The starting design is a helical minibinder of 94 residues that lays its second and fourth helices against its target, a TrmB family transcriptional regulator from Haloferacaceae. All structures and binding effects described here are computed, and none is an experimental observation.

Target sequence: MSTAVDTDISEHEAVESLERLGLSNYAAQVFVALQSLNVGTAKQIHEETDVPRSQVYGAAEELADFGLVEIQKSTPKRYRSVSLDTARRQFAERLKRESDRAFSFLKAQRGTQVDGEMRGDVWITHGRDPVHNRVVNLPVRRPRRYSSLLHRLHWSRRSSRRPSSRRPSPSRSASSARVRP

Starting design: SGELVRRLQELFDEIGEKAGMNDRDWDEFENLVIELFARFNPEQSEALEKMIYSRLGEHDEIVRTRDLPDKQREEFANFVQGMRMLVGNVIEAN

Structure prediction before any mutation:
């Protein structure tokens, strides 16, 4: 342990923390399993976790899009976690990026609604954990145009792990949909 | 190879009929897809890809239209998407 005091936390607690950092539950479980497996196929990951076989593929892609997992092109495909140092940097960079986006909008909102009528008042922040208070008070109505990891990573229709999804013309998908007269 | 394609078609039929998959179905589906794409030349692989996505589209329609319990409908929708991702992974690996 190079930089932090060891905490003897459970796997469940680690998964919960990863969820709070932006991973889906299944993606967090897959990420944890890959630390033990070193390298794993979707089948091996399913066998090491409570993640249903059908959900492993999407969870692994979520992790790859997040930059937490590398993909070896083999048949079947094999997944490997990036180093934990790299993983921590990925979470930090993503948090910074999302914060910058949100506060860029919030600054613009506030700049157009400046009101000096309540000057001089003292505002009290409740709670003993300033980081927790900031998180709790964050986004009530976040603009949809700023993509959320959860929304993009969970939408199977997009397979948005690659914009080049061959977004084959909707006509091919539409043909499937046309089976319903 | 023709036998493998025939078995894959039968597996799609079985999965659609029960609107579900068990672990043995997943293993067989993965093995068939891997083996077929490994054996087929590019022209055959393109035809195989079109067939597979057509069959998955039929399963999407079952999700939408068949009278299924809500839990089963949700699970089968997840199965169809999982199969789609598995196939995409195999194609990408080749």
């Amino acid at each position: 342990m190079s930089t932090a005091v060891d905490t003897d936390i459970s796997e469940h607690e680690a998964v919960e923390s990863l969820e709070r950092l932006g991973l889906s539950n299944y993606a967090a479980q897959v990420f944890v399993a890959l630390q033990s497996l070193n390298v794993g196929t979707a089948k091996q990951i399913h066998e090491e976790t409570d993640v249903p076989r059908s959900q492993v593929y999407g969870a692994a892609e979520e992790l790859a899009d997040f930059g937490l997992v590398e993909i070896q092109k083999s048949t079947p495909k094999r997944y490997r976690s990036v180093s934990l140092d790299t993983a921590r940097r990925q979470f930090a960079e993503r948090l910074k990026r999302e914060s910058d986006r949100a506060f860029s909008f919030l600054k613009a909102q506030r700049g157009t609604q400046v009101d000096g009528e309540m000057r001089g008042d003292v505002w009290i922040t409740h709670g003993r954990d300033p980081v927790h208070n900031r998180v709790v008070n964050l986004p009530v109505r976040r603009p949809r145009r700023y993509s959320s990891l959860l929304h993009r990573l969970h939408w199977s229709r997009r397979s948005s792990r690659r914009p080049s999804s061959r977004r084959p013309s909707p006509s091919r998908s539409a043909s499937s949909a046309r089976v319903r007269p | 190879s023709g036998e493998l394609v025939r078995r894959l078609q039968e597996l799609f039929d079985e999965i659609g009929e029960k609107a579900g998959m068990n672990d043995r179905d997943w293993d067989e589906f993965e093995n068939l897809v891997i083996e077929l794409f490994a054996r087929f030349n590019p022209e055959q692989s393109e035809a195989l890809e079109k067939m597979i996505y057509s069959r998955l589209g039929e399963h999407d329609e079952i999700v939408r239209t068949r009278d299924l319990p809500d839990k089963q409908r949700e699970e089968f929708a997840n199965f169809v998407q999982g199969m789609r991702m598995l196939v995409g992974n195999v194609i990408e690996a080749n």

On binder helix 2, Trp26 rests against the target's Arg53, Ser54 and Tyr57. Beside it, Asp27 forms salt bridges with target Lys43 and Arg53, Glu30 pairs with the same arginine, and Ile34 covers Thr75 and Pro76 in a target loop. On helix 4, Asn78 hydrogen-bonds to target Gln55, Phe79 meets target Ser54, and Met85 and Leu86 lie against target Tyr57. Further along, Asn89 hydrogen-bonds to target Lys77 and Tyr79, and Glu92 pairs with that lysine. Each trial mutates the best design so far, called the working design, and is judged against it.

The first trial, W26L/E30D/N89A, ranks far worse. The mutations shrink the side chain covering target Arg53, Ser54 and Tyr57, shorten an acid that reaches Arg53, and remove the amide bonded to target Lys77 and Tyr79. The variant cannot be placed reliably, so its contacts are unknown, and any of these changes could be responsible.

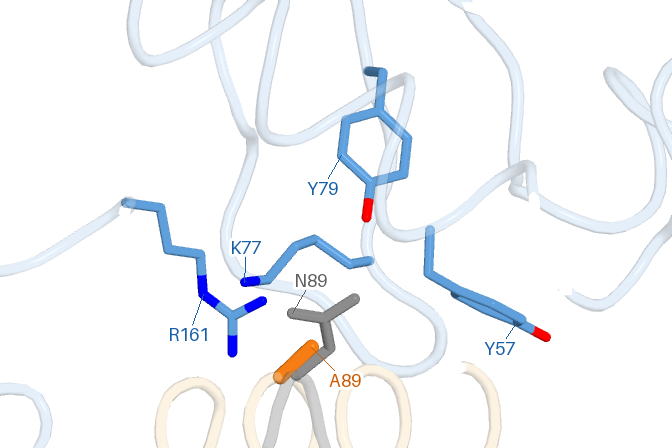
N89A is overlaid on the earlier pose near target Lys77 and Tyr79, with the old side chain gray, the new one orange and target residues blue. In every panel, a dashed line is a polar contact in that particular model; the description keeps to bonds found in a majority of the models.

G57K/L86A is predicted to destabilize the complex. Binder Gly57, in helix 3, has no consistent partner, whereas Leu86 lies against target Tyr57. Alanine would cover less of that ring, a plausible cause, although the new pose is uncertain and the lysine may contribute.

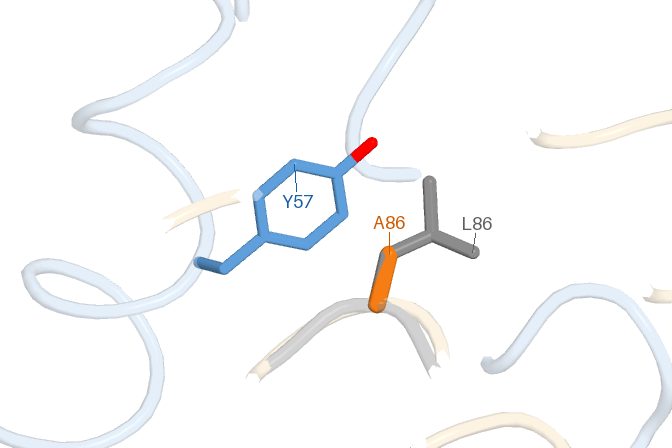
L86A is superimposed on the earlier pose beside target Tyr57.

With D23E/D27N, the design is expected to be a much weaker binder. Binder Asp23 only grazes target His46, but Asp27 pairs with both Lys43 and Arg53 of the target. Asparagine keeps the shape without the charge, so lost salt bridges are a likely explanation, though there is no dependable pose to confirm it.

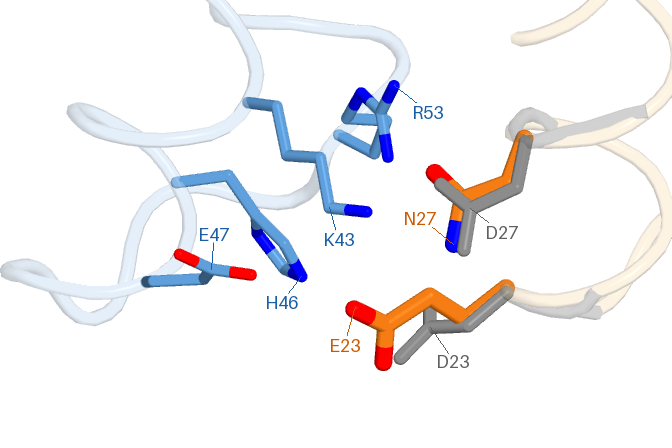
D23E/D27N appears on the earlier pose with target Lys43, His46 and Arg53.

E30I/L86M comes out far behind in the prediction. Isoleucine cannot replace the salt bridge to target Arg53, and methionine puts a more flexible chain where leucine meets target Tyr57. The lost charge is the more drastic chemical change, but the two effects are not separated and the new contacts are unresolved.

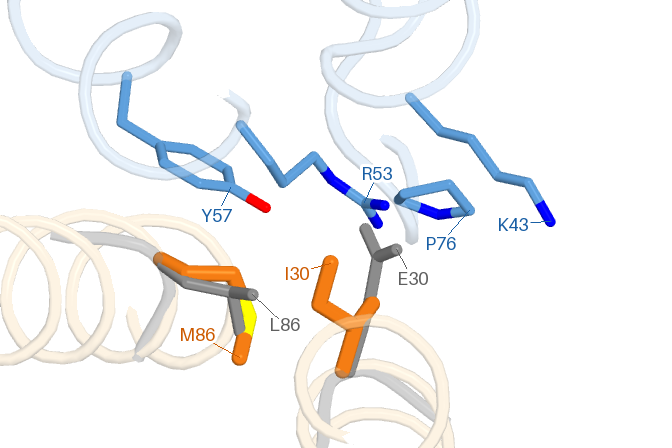
E30I/L86M is laid over the earlier pose near target Arg53 and Tyr57.

D27Q/Q81Y ranks about level with the working design and is not kept. The binder adopts a different pose, in which Gln27 has no lasting contact to replace the salt bridges to target Lys43 and Arg53. Binder position 81, previously unengaged, now sets a tyrosine against target Tyr57, Gly58 and Glu61. This aromatic packing may offset the lost charge pairs.

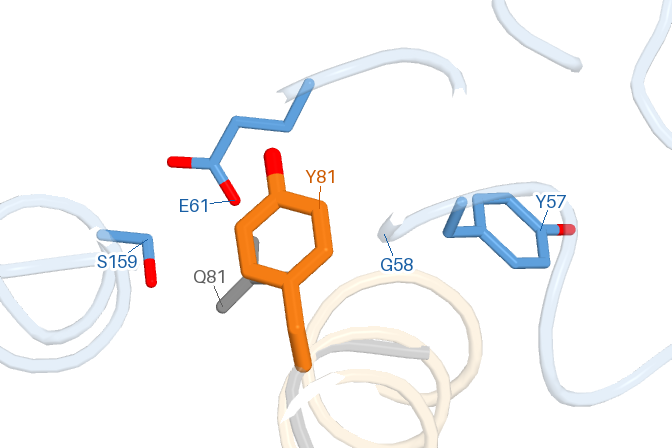
Q81Y is shown with target Tyr57, Gly58 and Glu61, the old binder overlaid on the new pose.

W26Y/Y53N/N78S is computed to be unfavorable and leaves the binding geometry in doubt. Tyrosine offers less surface than tryptophan to target Arg53, Ser54 and Tyr57, and serine may be too short to reach target Gln55. Binder Tyr53 has no regular target contact, though replacing it could affect the binder's own fold.

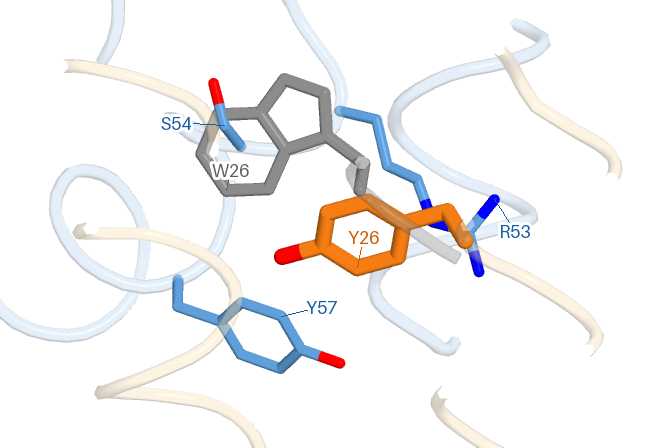
W26Y is shown beside target Arg53, Ser54 and Tyr57.

E61D/E92K leaves the ranking essentially unchanged, and the working design stays. Binder position 61 is unengaged before and after. Position 92 trades its salt bridge with target Lys77 for one with target Glu61 as the pose shifts. Binder Glu30 gains a hydrogen bond to target Tyr57, while Asn78 and Asn89 lose theirs to target Gln55 and Lys77. The interface seems to absorb the charge reversal by exchanging partners.

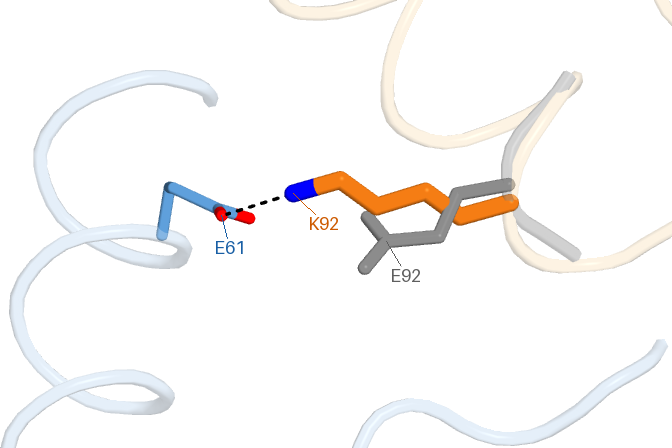
E92K is drawn with target Glu61, the old binder superimposed on the new pose.

I34Y/G57Q/V90Q ranks worse. Binder Ile34 covers target Thr75 and Pro76, Val90 just brushes that threonine, and Gly57 has no stable contact. The target loop may prefer compact nonpolar neighbours to a bulky ring or an amide, but without a trustworthy pose this remains an inference.

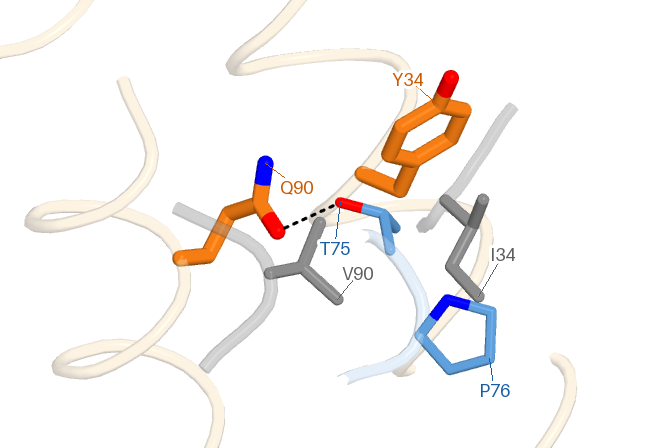
I34Y and V90Q are shown near target Thr75 and Pro76.

A weaker binder is expected from Q81K/M85K/N94Q. Of the binder residues replaced, only Met85 is well engaged, against target Tyr57 and Glu61, while Asn94 skims target Thr75. Lysine could in principle pair with the glutamate, yet no clear pose emerges, and its charge may be poorly accommodated where methionine packs.

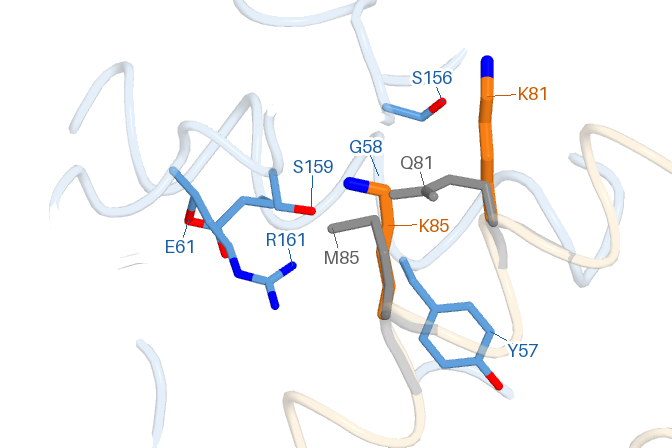
M85K and Q81K are placed on the earlier pose near target Tyr57, Gly58 and Glu61.

E61R/M85H comes out behind in the prediction, with its placement unsettled. Binder Glu61 has no consistent target partner, which points tentatively to position 85. A rigid, polar histidine may follow the surface of target Tyr57 and Glu61 less well than a pliable methionine.

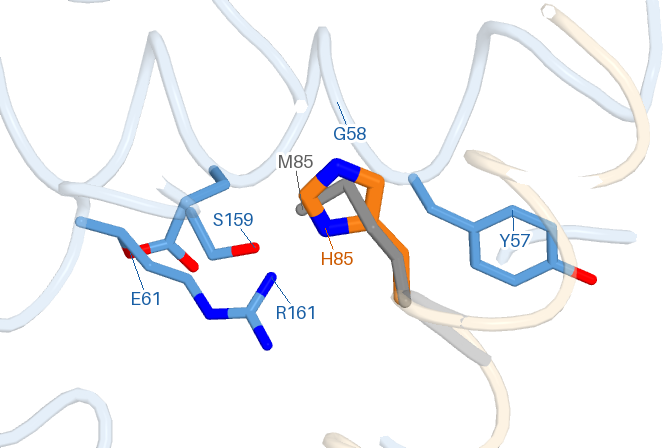
M85H is overlaid on the earlier pose beside target Tyr57, Gly58 and Glu61.

R64D/N78Q/M85Q is predicted to destabilize the complex greatly. It lengthens the amide bonded to target Gln55, puts a polar group where methionine meets target Tyr57, and reverses a helix 3 charge outside the contacts. The result fits a nonpolar preference at binder position 85, but the new arrangement is unknown and no mutation is isolated.

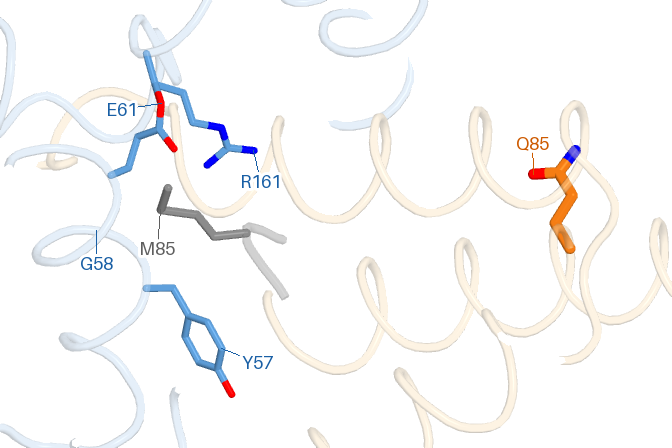
M85Q appears on the earlier pose with target Tyr57, Gly58 and Glu61.

E30I/R64N/E92M ranks much worse and yields no reliable pose. Binder Arg64 is unengaged, but the two acids pair with target Arg53 and Lys77. Since Glu92 has already been replaced without net cost, and E30I features in another large loss, Glu30 is the likelier to matter.

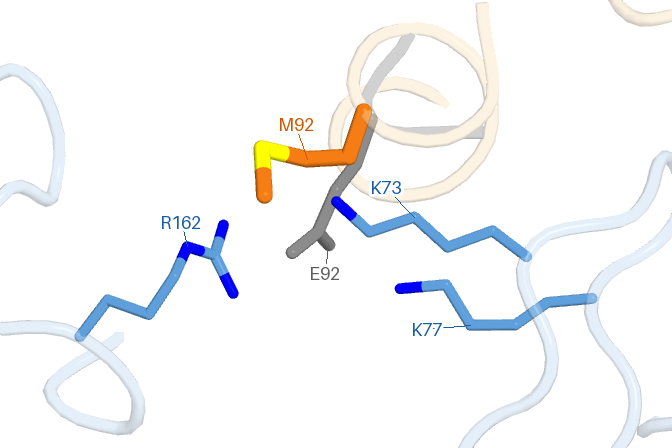
E92M is superimposed on the earlier pose near target Lys73 and Lys77.

D27E/E92Q/N94H is computed to be strongly unfavorable. Glutamate keeps the charge facing target Lys43 and Arg53 but carries it further out, glutamine gives up the salt bridge to target Lys77, and histidine alters a marginal contact with target Thr75. The pose is undetermined, and since binder positions 27 and 92 have each tolerated change, the old contacts do not fully explain so large a loss.

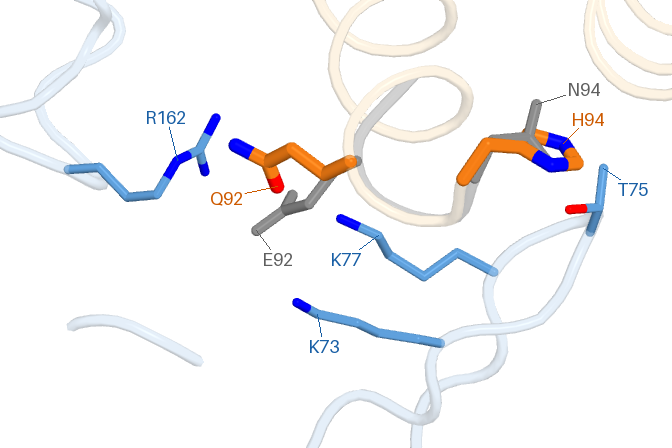
E92Q and N94H are laid over the earlier pose with target Lys73, Thr75 and Lys77.

Y53F/N78D ranks better and becomes the working design. Binder position 53 still makes no regular target contact, and Asp78 keeps the hydrogen bond and packing that asparagine has with target Gln55. The pose shifts, and binder Asn89 loses its hydrogen bond to target Tyr79. These contacts do not explain the gain. Added negative charge may suit the basic target surface, or phenylalanine may alter the binder's internal packing.

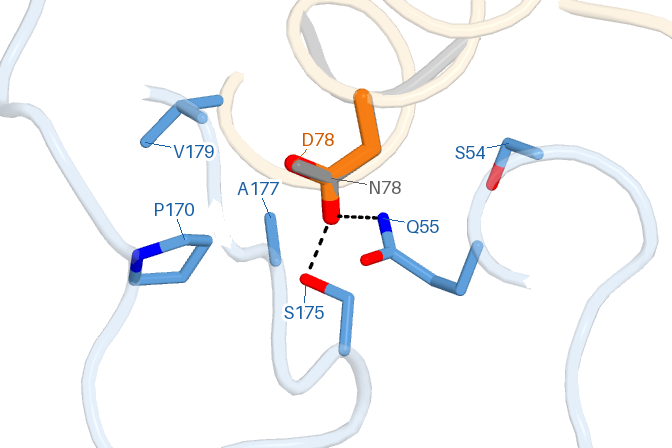
N78D is shown with target Ser54 and Gln55, the old binder overlaid on the new pose.

N22T/N41D/F79D comes out far ahead in the prediction, and all three mutations are carried forward. Binder loop positions 22 and 41 have no persistent target contact in either form. The pose shifts, and Asp79 only grazes target Ser54, where phenylalanine lies against it. Again the contacts offer no explanation, although two more acids could strengthen the general attraction to a site rich in lysine and arginine.

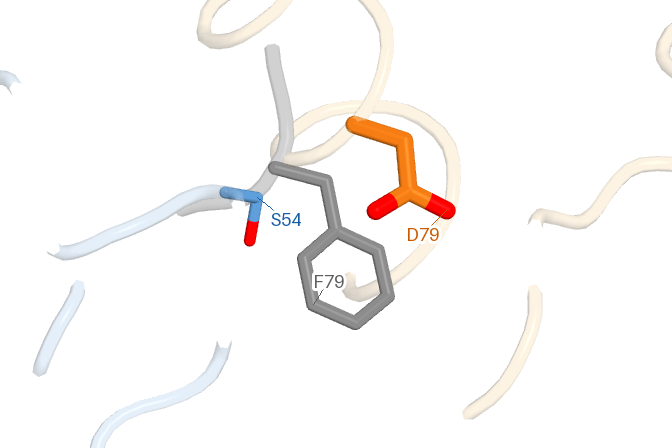
F79D is shown beside target Ser54.

E30Q/L86V, made on this new working design, is expected to give a far weaker binder. Glutamine preserves the length of the side chain paired with target Arg53 but not its charge. Valine has less reach toward target Tyr57 and suits a helix less well than leucine. Either could contribute, and the variant has no well-defined pose.

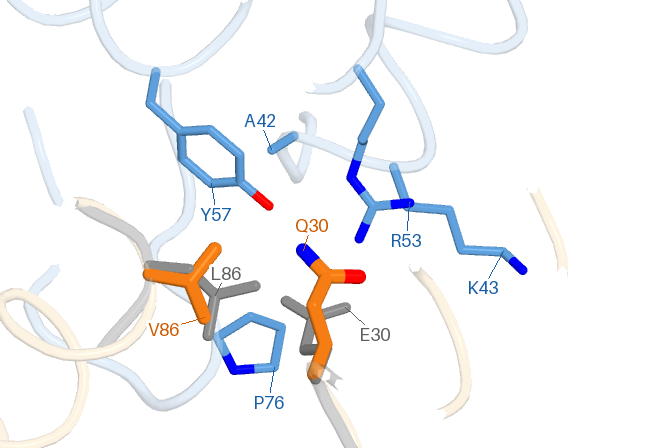
E30Q/L86V is placed on the earlier pose near target Arg53 and Tyr57.

The best design overall carries N22T/N41D/Y53F/N78D/F79D. It ranks far better than the start, and its interface is predicted with confidence.

Final design: SGELVRRLQELFDEIGEKAGMTDRDWDEFENLVIELFARFDPEQSEALEKMIFSRLGEHDEIVRTRDLPDKQREEFADDVQGMRMLVGNVIEAN

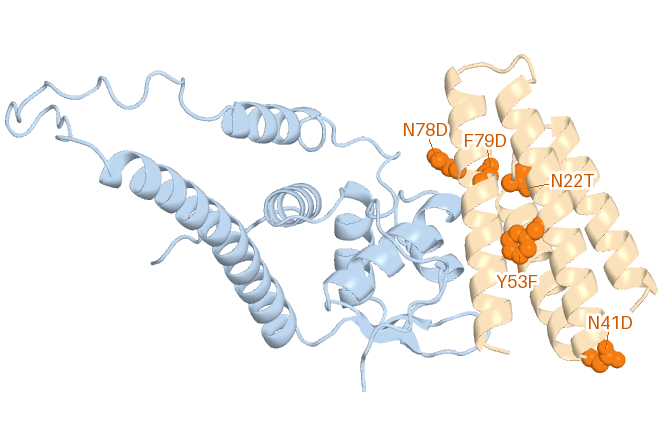
The final complex is shown with the target pale blue, the binder pale orange and the side chains that differ from the start as orange spheres.

For this target, the predictions favor a binder that surrounds a nonpolar patch with acids. In the final model, binder Trp26, Met85 and Leu86 gather around target Tyr57, while Ile34 and Val90 meet the target loop at Thr75. Binder Asp27 pairs with target Lys43 and Arg53, Glu30 with target Arg53, and Glu92 with target Lys73 and Lys77. Hydrogen bonds run from binder Asp23, Asp78 and Asn89 to target His46, Gln55 and Lys77, respectively.

Because every trial combines mutations, preferences at single positions are inferred. The predictions most consistently favor keeping glutamate at binder position 30, tryptophan at 26, methionine at 85 and leucine at 86. They disfavor variants that neutralize or shorten that acid, shrink those nonpolar side chains, or make position 85 polar. Binder Asp27 and Glu92 are replaced without net cost only when the pose changes and new contacts form. Both improvements add aspartates, at position 78 and at 41 and 79, which suggests making the binder more acidic while leaving its contacts with target Arg53 and Tyr57 intact.